# Substitutions in a minibinder against a GCN5-related N-acetyltransferase

The target was a GCN5-related N-acetyltransferase from Bacillota, possibly one domain of the protein. Its site combined hydrophobic helical residues, charged strand residues and surrounding loops.

Target sequence: MDTVFRVATAGDEAAIRRLFVEMLRTIFHTQEVEGYPAGYVGRFFTGGEDEILVAEQAGAVVGFLSLESHREGEPPFLYLDDFSVTAACRGQGIGFRLLDMAEEYAAALGLGEIHLHVERDNLGARRLYQRRGFGVLAEQGARLLLGKKL

Starting 68-residue minibinder: MRFSRREIENLFNDFVAEYVDDSELAELLKLKLKQFLYGENASKSGIYSEEEVVDFFKKLLKIVKEFN

Backbone model:
Amino acid sequence: MDTVFRVATAGDEAAIRRLFVEMLRTIFHTQEVEGYPAGYVGRFFTGGEDEILVAEQAGAVVGFLSLESHREGEPPFLYLDDFSVTAACRGQGIGFRLLDMAEEYAAALGLGEIHLHVERDNLGARRLYQRRGFGVLAEQGARLLLGKKL
Amino acid sequence: MRFSRREIENLFNDFVAEYVDDSELAELLKLKLKQFLYGENASKSGIYSEEEVVDFFKKLLKIVKEFN
Repeated sequence: MDTVFRVATAGDEAAIRRLFVEMLRTIFHTQEVEGYPAGYVGRFFTGGEDEILVAEQAGAVVGFLSLESHREGEPPFLYLDDFSVTAACRGQGIGFRLLDMAEEYAAALGLGEIHLHVERDNLGARRLYQRRGFGVLAEQGARLLLGKKL
Repeated sequence: MRFSRREIENLFNDFVAEYVDDSELAELLKLKLKQFLYGENASKSGIYSEEEVVDFFKKLLKIVKEFN
């Protein structure tokens, strides 16, 4: 099964919103979630240094990773915000490939580090980041701030 | 004093680090932040007054206190 990894375009907005809602329903154990506000996803399509990366399989977007560029950082860094792969497609290395793209994106922009927050109790995500060479920069209540030098 | 979205995001991360020990609550508050910064009533310039920012974090603190 071929998986295509690419930068999202405006045509991907509905799929990205659906994947985020899927993730929220798992987190909150309810079908009653609202997802992203109307103005949120569109900001990634305005030509700035923030992007959404998507994984597409059989014509369907099955995963995404949103990226924020932080030039105010010392050193400047890429921040990984929302990261989800649909349940049916997990275990195929899609998350690792999206992280590869994020590292390439950071390098292309001259950003020397990648940072993210992960929930303390999200053991699967923590294991993925540890295998990818992220270390703990700070413990922050319910969350860990993780970082990786490039 | 005036605040950018990035500055408010940094303040939010500090708020969660200090006041929030529950991961589900942290995710809920993150959604509240996205609504504040990008929702219907968000600043079109992306610049916020000190009063707007203080009011927002007071609302978050109230949610945290009621969760406990």

Every structure here, and every gain, loss or tie, was computed rather than measured. Each step modified the working design, meaning the best binder up to that point.

## Step 1: p.Ser23Asp and p.Leu28Phe

With p.Ser23Asp and p.Leu28Phe in helix 2, predicted engagement with the target was severely impaired. Ser23 had touched target Glu119 and hydrogen-bonded to target Asp121, while Leu28 lay against target Phe28. The variant could not be placed reliably, leaving no new contacts to interpret.

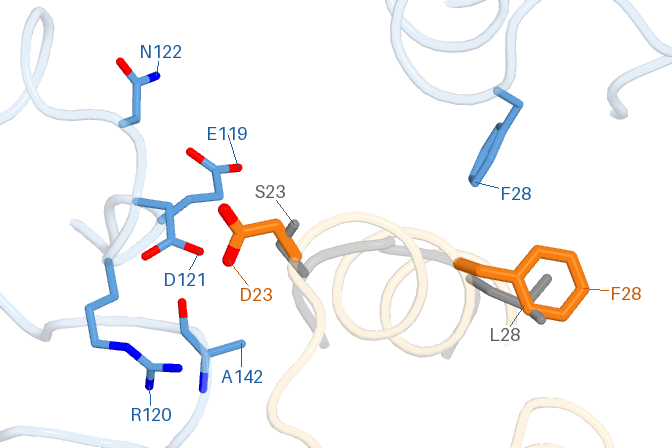
Binder p.Ser23Asp and p.Leu28Phe near target Phe28, Glu119 and Asp121, with old side chains gray, new ones orange and target residues blue. Dashes in these pictures mark polar contacts in a single prediction; the text counts only contacts that most of the models share.

## Step 2: p.Asp21Asn and p.Ala26Pro

The modelled interface after p.Asp21Asn and p.Ala26Pro was less stable. Loop position 21 stayed peripheral and position 26 still met target Arg143, but binder Glu24 and Leu31 lost target Phe28. Proline may have distorted helix 2, though its effect was not isolated.

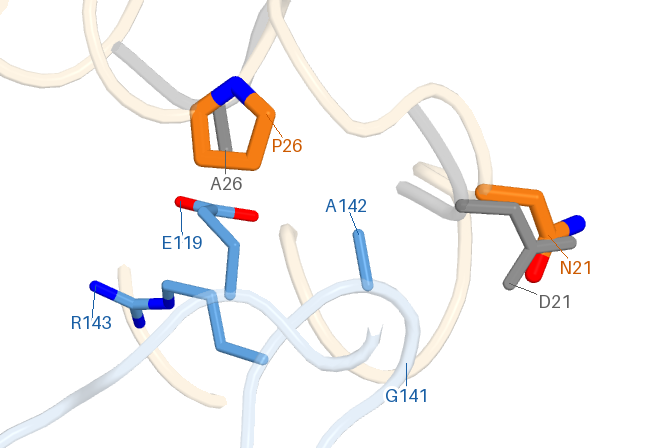
Binder p.Asp21Asn and p.Ala26Pro near target Ala142 and Arg143.

## Step 3: p.Glu24Lys and p.Ala26Phe

Modelling suggested that p.Glu24Lys with p.Ala26Phe greatly hindered recognition. Glu24 had rested on target Phe28, which Lys24 only grazed. Phe26 still touched target Arg143, but binder Asn13 lost its hydrogen bond to that arginine, perhaps through crowding by the ring.

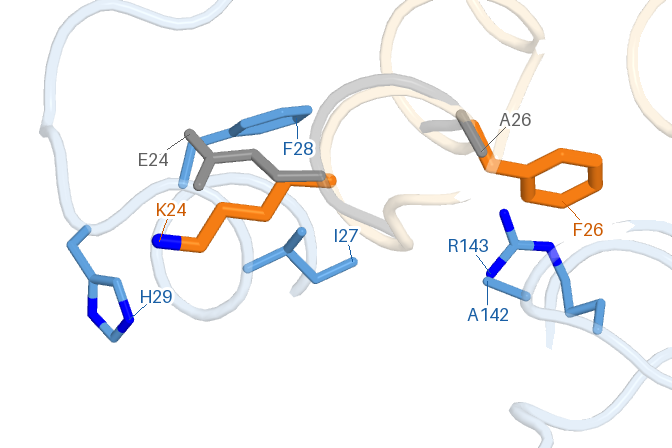
Binder p.Glu24Lys and p.Ala26Phe near target Phe28 and Arg143.

## Step 4: p.Ala17Pro and p.Lys30Gly

When the binder took on p.Ala17Pro and p.Lys30Gly, its expected engagement fell sharply. Position 17 in helix 1 stayed against target Gln140, whereas Gly30 in helix 2 gave up lysine's salt bridges to target Asp81 and Asp82. Both new residues also tend to destabilize helices, so either could have contributed.

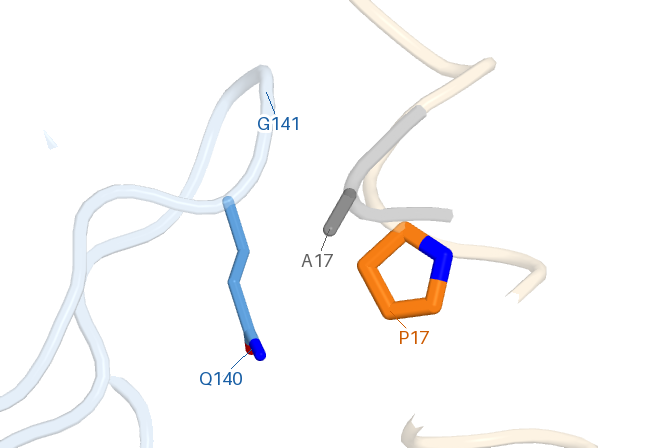
Binder p.Ala17Pro near target Gln140 and Gly141.

## Step 5: p.Glu24Phe and p.Glu27Lys

After p.Glu24Phe and p.Glu27Lys, the interface was predicted to be less stable. Both helix 2 positions kept their packing, and Lys27 turned a repulsion with target Glu119 into a salt bridge. However, binder Lys30 lost target Asp82 and sat near positive target Arg143, possibly outweighing that gain.

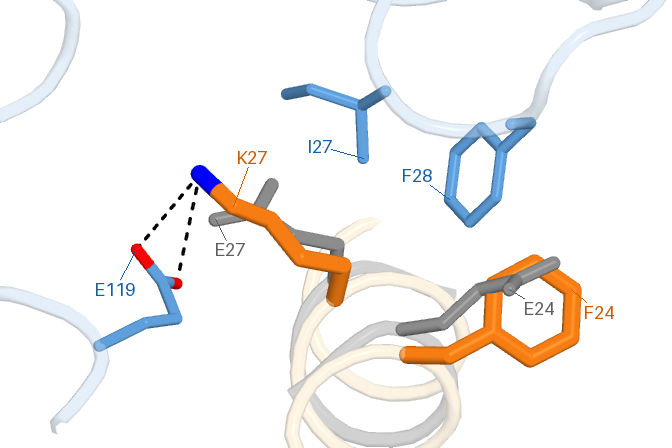
Binder p.Glu24Phe and p.Glu27Lys near target Ile27, Phe28 and Glu119.

## Step 6: p.Gly39Met

The model indicated that p.Gly39Met strongly hindered recognition. This loop glycine had only brushed target Pro37, and methionine packed against it, so the contacts did not explain the loss. The loop may have needed glycine's backbone freedom.

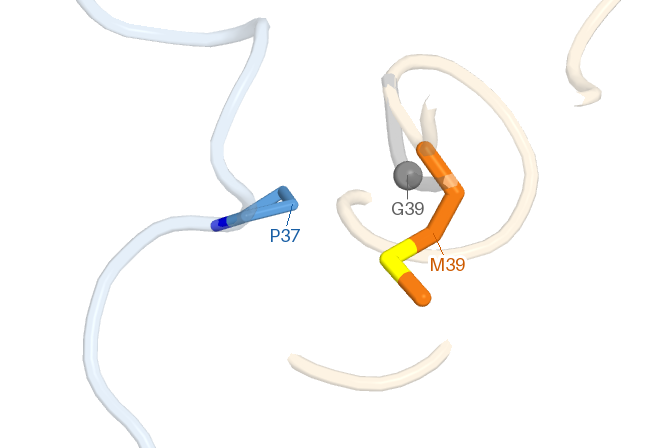
Binder p.Gly39Met near target Pro37.

## Step 7: p.Ala17Glu and p.Lys34Val

With p.Ala17Glu and p.Lys34Val, engagement was expected to be much poorer. Ala17 had touched target Gln140. Lys34, in helix 2, had lain along target Tyr36, Pro37 and Tyr40 and paired with target Asp81 and Asp82. No dependable binding geometry emerged, and neither substitution could be singled out.

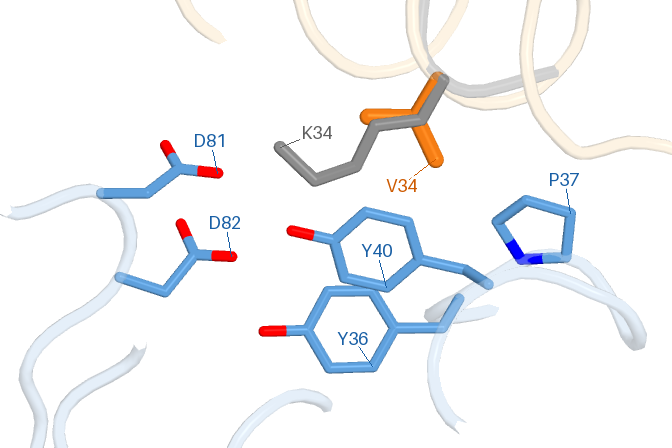
Binder p.Lys34Val, overlaid on the earlier design's pose, near target Tyr36, Tyr40, Asp81 and Asp82.

## Step 8: p.Ser23Asp

The computed interface after p.Ser23Asp alone was far less stable. Aspartate still touched target Glu119 but lost serine's hydrogen bond to target Asp121. Replacing a hydroxyl donor with a negative charge beside these acids was probably unfavorable, and could have sufficed to explain step 1.

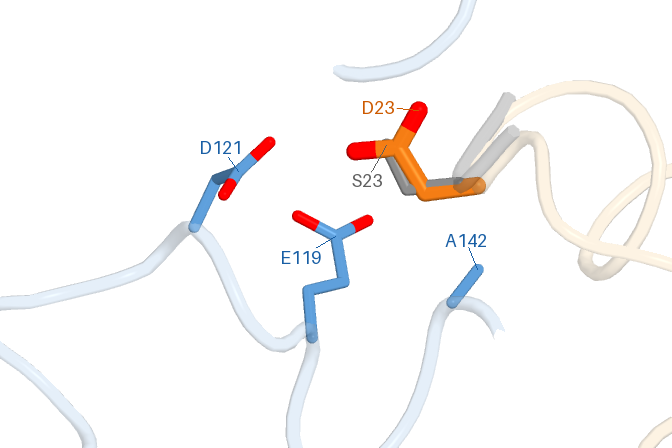
Binder p.Ser23Asp near target Glu119 and Asp121.

## Step 9: p.Glu24Lys and p.Glu27His

Modelling suggested that p.Glu24Lys with p.Glu27His enhanced recognition, and this variant replaced the starting sequence as the working design. Lys24 kept the contact with target Phe28. His27 preserved packing against target Ile27, Phe28 and Glu119, and hydrogen-bonded to that glutamate instead of repelling it. That relief plausibly helped, although neither substitution was tried alone.

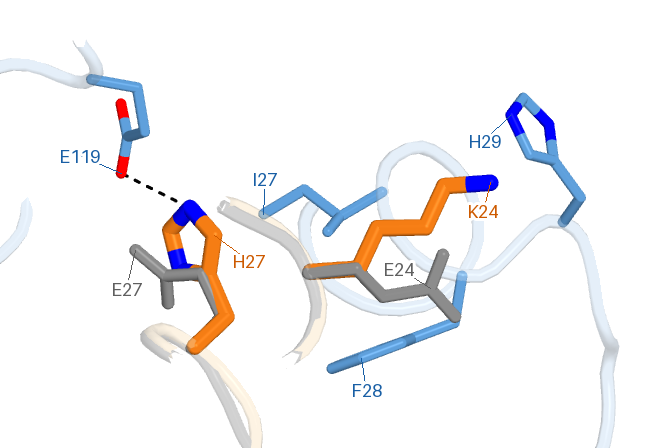
Binder p.Glu24Lys and p.Glu27His near target Ile27, Phe28 and Glu119.

## Step 10: p.Gln35Asp

With p.Gln35Asp, predicted engagement was roughly preserved, and the working design kept glutamine. The shorter side chain in helix 2 scarcely reached target Pro37, where glutamine had rested, and binder Lys30 lost its bridge to target Asp82 at little apparent cost.

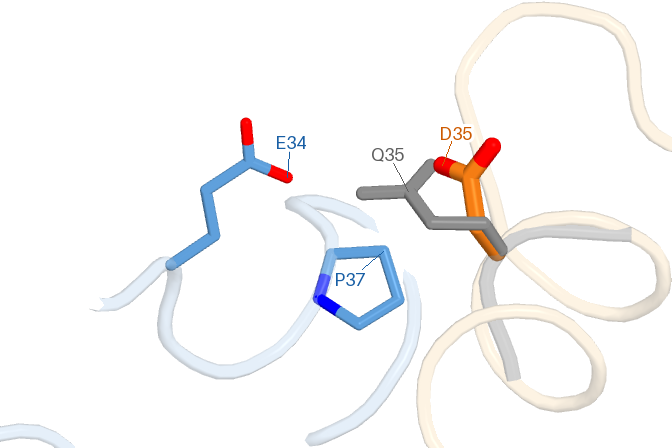
Binder p.Gln35Asp near target Glu34 and Pro37.

## Step 11: p.Lys34Leu

The modelled interface after p.Lys34Leu was about as stable as before, so lysine stayed. Leucine lost the salt bridges to target Asp81 and Asp82 but still covered target Tyr36, Pro37 and Tyr40. Nonpolar packing may have mattered more than charge here, though a hydrogen bond gained between binder Tyr38 and target Arg43 could have compensated.

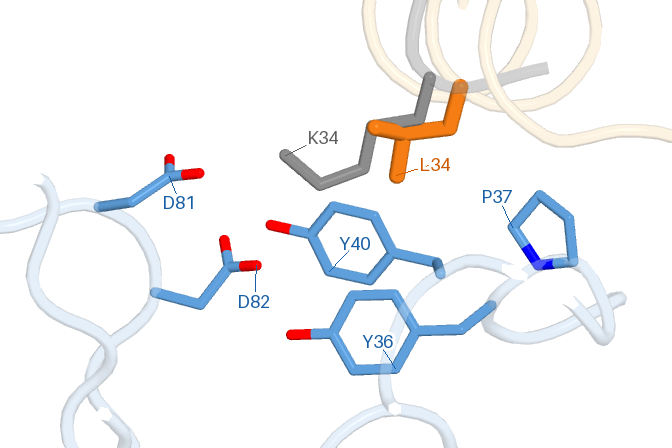
Binder p.Lys34Leu near target Tyr36, Pro37, Tyr40, Asp81 and Asp82.

## Step 12: p.Asn13Asp

In the model, p.Asn13Asp hardly affected recognition, and it was not adopted. In helix 1, Asn13 had touched target His117 and hydrogen-bonded to target Arg143, whereas aspartate only formed a salt bridge with the arginine. Binder Lys30 also lost target Asp82, so gains and losses may have cancelled.

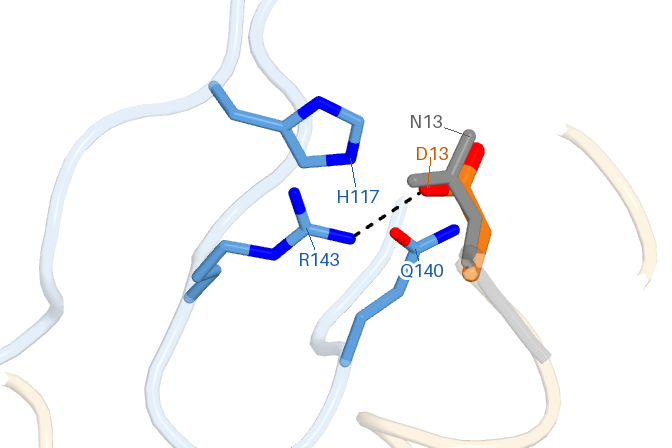
Binder p.Asn13Asp near target His117 and Arg143.

## Step 13: p.Arg6Tyr

Once the binder took on p.Arg6Tyr, its predicted engagement was enhanced, and tyrosine joined the working design. Arg6 in helix 1 had bridged to target Asp50 and Glu68 and hydrogen-bonded to the backbone of target Ser69. Tyrosine gave those up, kept target His70 and added packing against target Glu72. An aromatic ring apparently suited this patch, perhaps because it costs less to strip of water than a charged group.

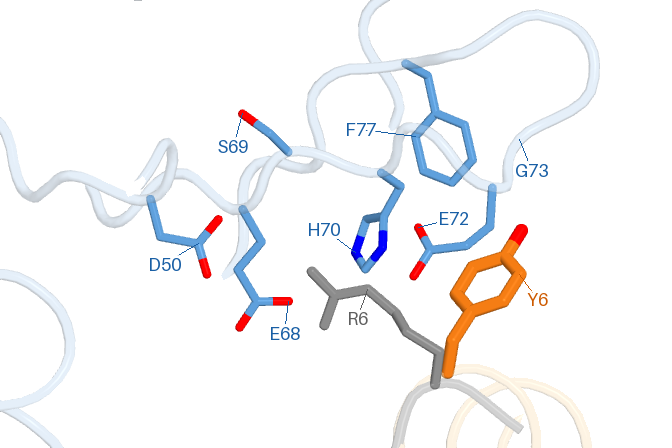
Binder p.Arg6Tyr near target Asp50, Glu68, His70 and Glu72.

## Step 14: p.Asp22Asn

After p.Asp22Asn, computed interface stability was essentially unchanged, and aspartate remained. Both versions of this loop residue merely skimmed target Ala142, so its charge probably mattered little.

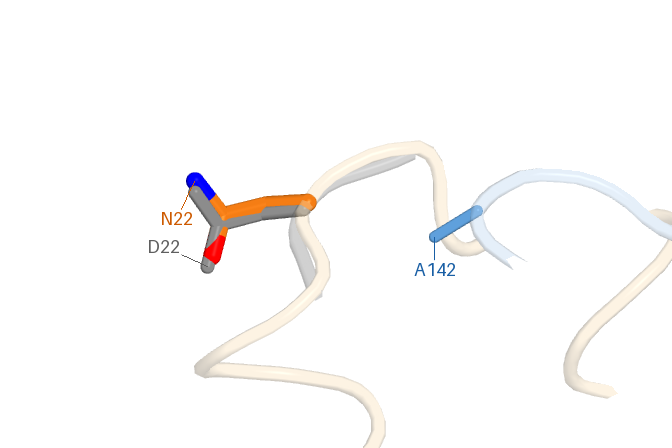
Binder p.Asp22Asn near target Ala142.

## Step 15: p.Glu9Lys and p.Asn13Asp

Modelling suggested that p.Glu9Lys with p.Asn13Asp improved recognition, and both were carried forward. In helix 1, Lys9 replaced a repulsion with target Glu68 by a salt bridge, while Asp13 turned a hydrogen bond to target Arg143 into an ion pair. Binder Lys30 also regained target Asp82, lost in step 13. Since p.Asn13Asp alone had been neutral in an earlier background, Lys9 or the combination was the likelier cause.

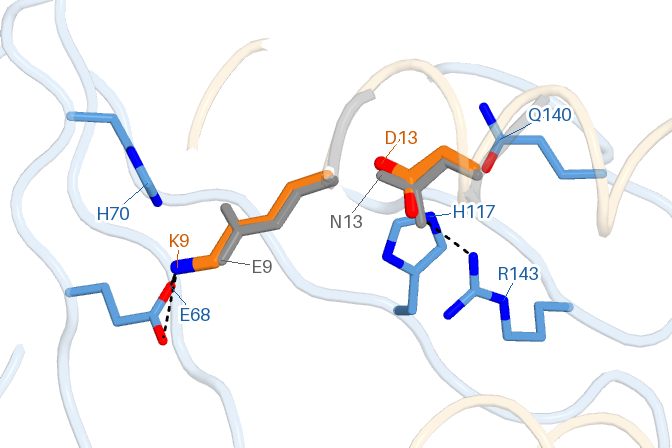
Binder p.Glu9Lys and p.Asn13Asp near target Glu68 and Arg143.

## Step 16: p.His27Phe and p.Leu31Ala

With p.His27Phe and p.Leu31Ala, expected engagement was badly impaired. Phe27 packed as histidine had but could not hydrogen-bond to target Glu119. Ala31 in helix 2 lost leucine's hold on target Phe20, Leu24 and Phe28. The missing polar bond, the uncovered hydrophobic patch or both could have been responsible.

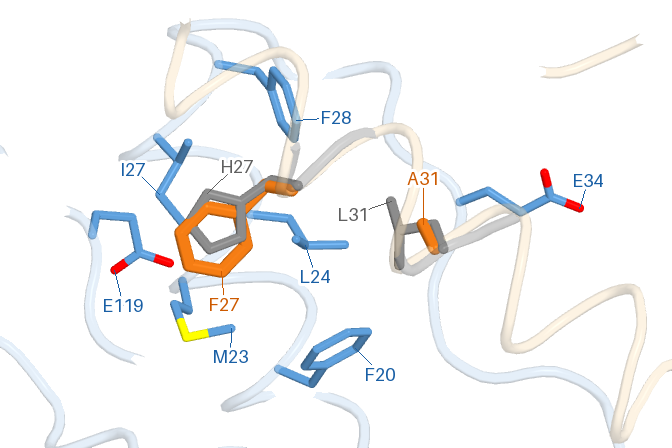
Binder p.His27Phe and p.Leu31Ala near target Phe20, Leu24, Phe28 and Glu119.

## Step 17: p.Ala17Pro and p.Leu31Met

The predicted interface after p.Ala17Pro and p.Leu31Met was less stable. Pro17 still met target Gln140, while Met31 kept target Phe20 but traded target Leu24 and Phe28 for target Glu34 and Tyr36. The binder shifted, breaking hydrogen bonds from its Val20 and Ser23 to target Ala142 and Asp121, respectively. Either substitution might have driven the movement.

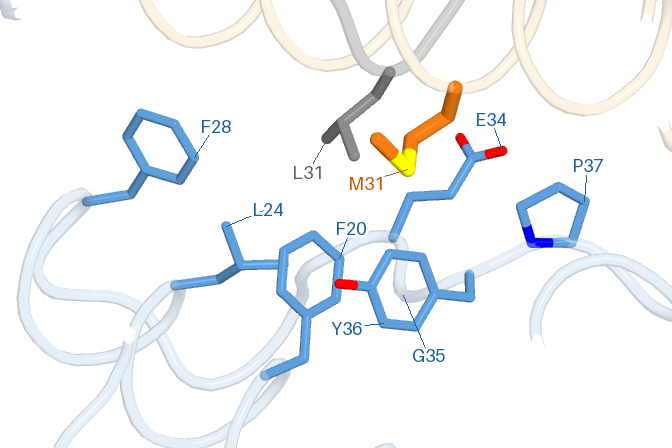
Binder p.Leu31Met near target Phe20, Leu24, Phe28, Glu34 and Tyr36.

## Step 18: p.Gln35Asp

According to the model, p.Gln35Asp in the updated working design left recognition about the same, and it was not kept. This time aspartate rested on target Pro37 as glutamine had. Binder Lys24 gained target Ile27, while binder Leu31 lost target Phe28.

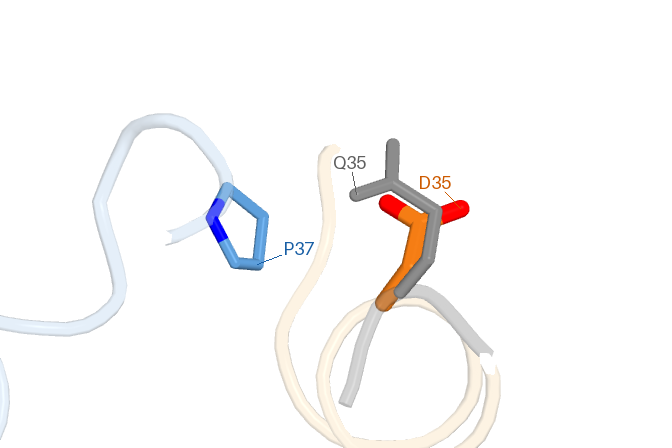
Binder p.Gln35Asp near target Pro37.

## What the target favored

The best design came from step 15 and carried p.Arg6Tyr, p.Glu9Lys, p.Asn13Asp, p.Glu24Lys and p.Glu27His. It was predicted to be far better than the start, with a confidently modelled interface.

Final sequence: MRFSRYEIKNLFDDFVAEYVDDSKLAHLLKLKLKQFLYGENASKSGIYSEEEVVDFFKKLLKIVKEFN

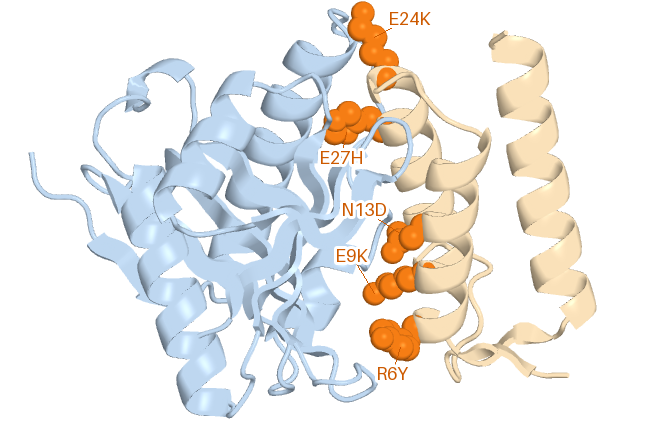
The whole final complex, with the target pale blue, the binder pale orange and side chains differing from the start as orange spheres.

On binder helix 1, the predictions favored an aromatic residue at 6 against target His70, Glu72 and Phe77, and a positive residue at 9 facing target Glu68, together with aspartate at 13 facing target Arg143. In the following loop, the best design retained the backbone hydrogen bond from Val20 to target Ala142.

On helix 2, they favored a small hydrogen-bond donor at 23 for target Asp121, and histidine at 27, accompanied by Lys24, to combine packing with a bond to target Glu119. Lysine at 30 for target Asp81 and Asp82, and leucine at 31 for the hydrophobic patch, seemed worth keeping, although both were changed only in pairs. Binder positions 22, 34 and 35 tolerated asparagine, leucine and aspartate, respectively.

The predictions argued most directly against aspartate at binder position 23 and methionine in place of Gly39. Paired substitutions also cautioned against proline or glycine within the helices, bulk at 26 and a smaller side chain at 31.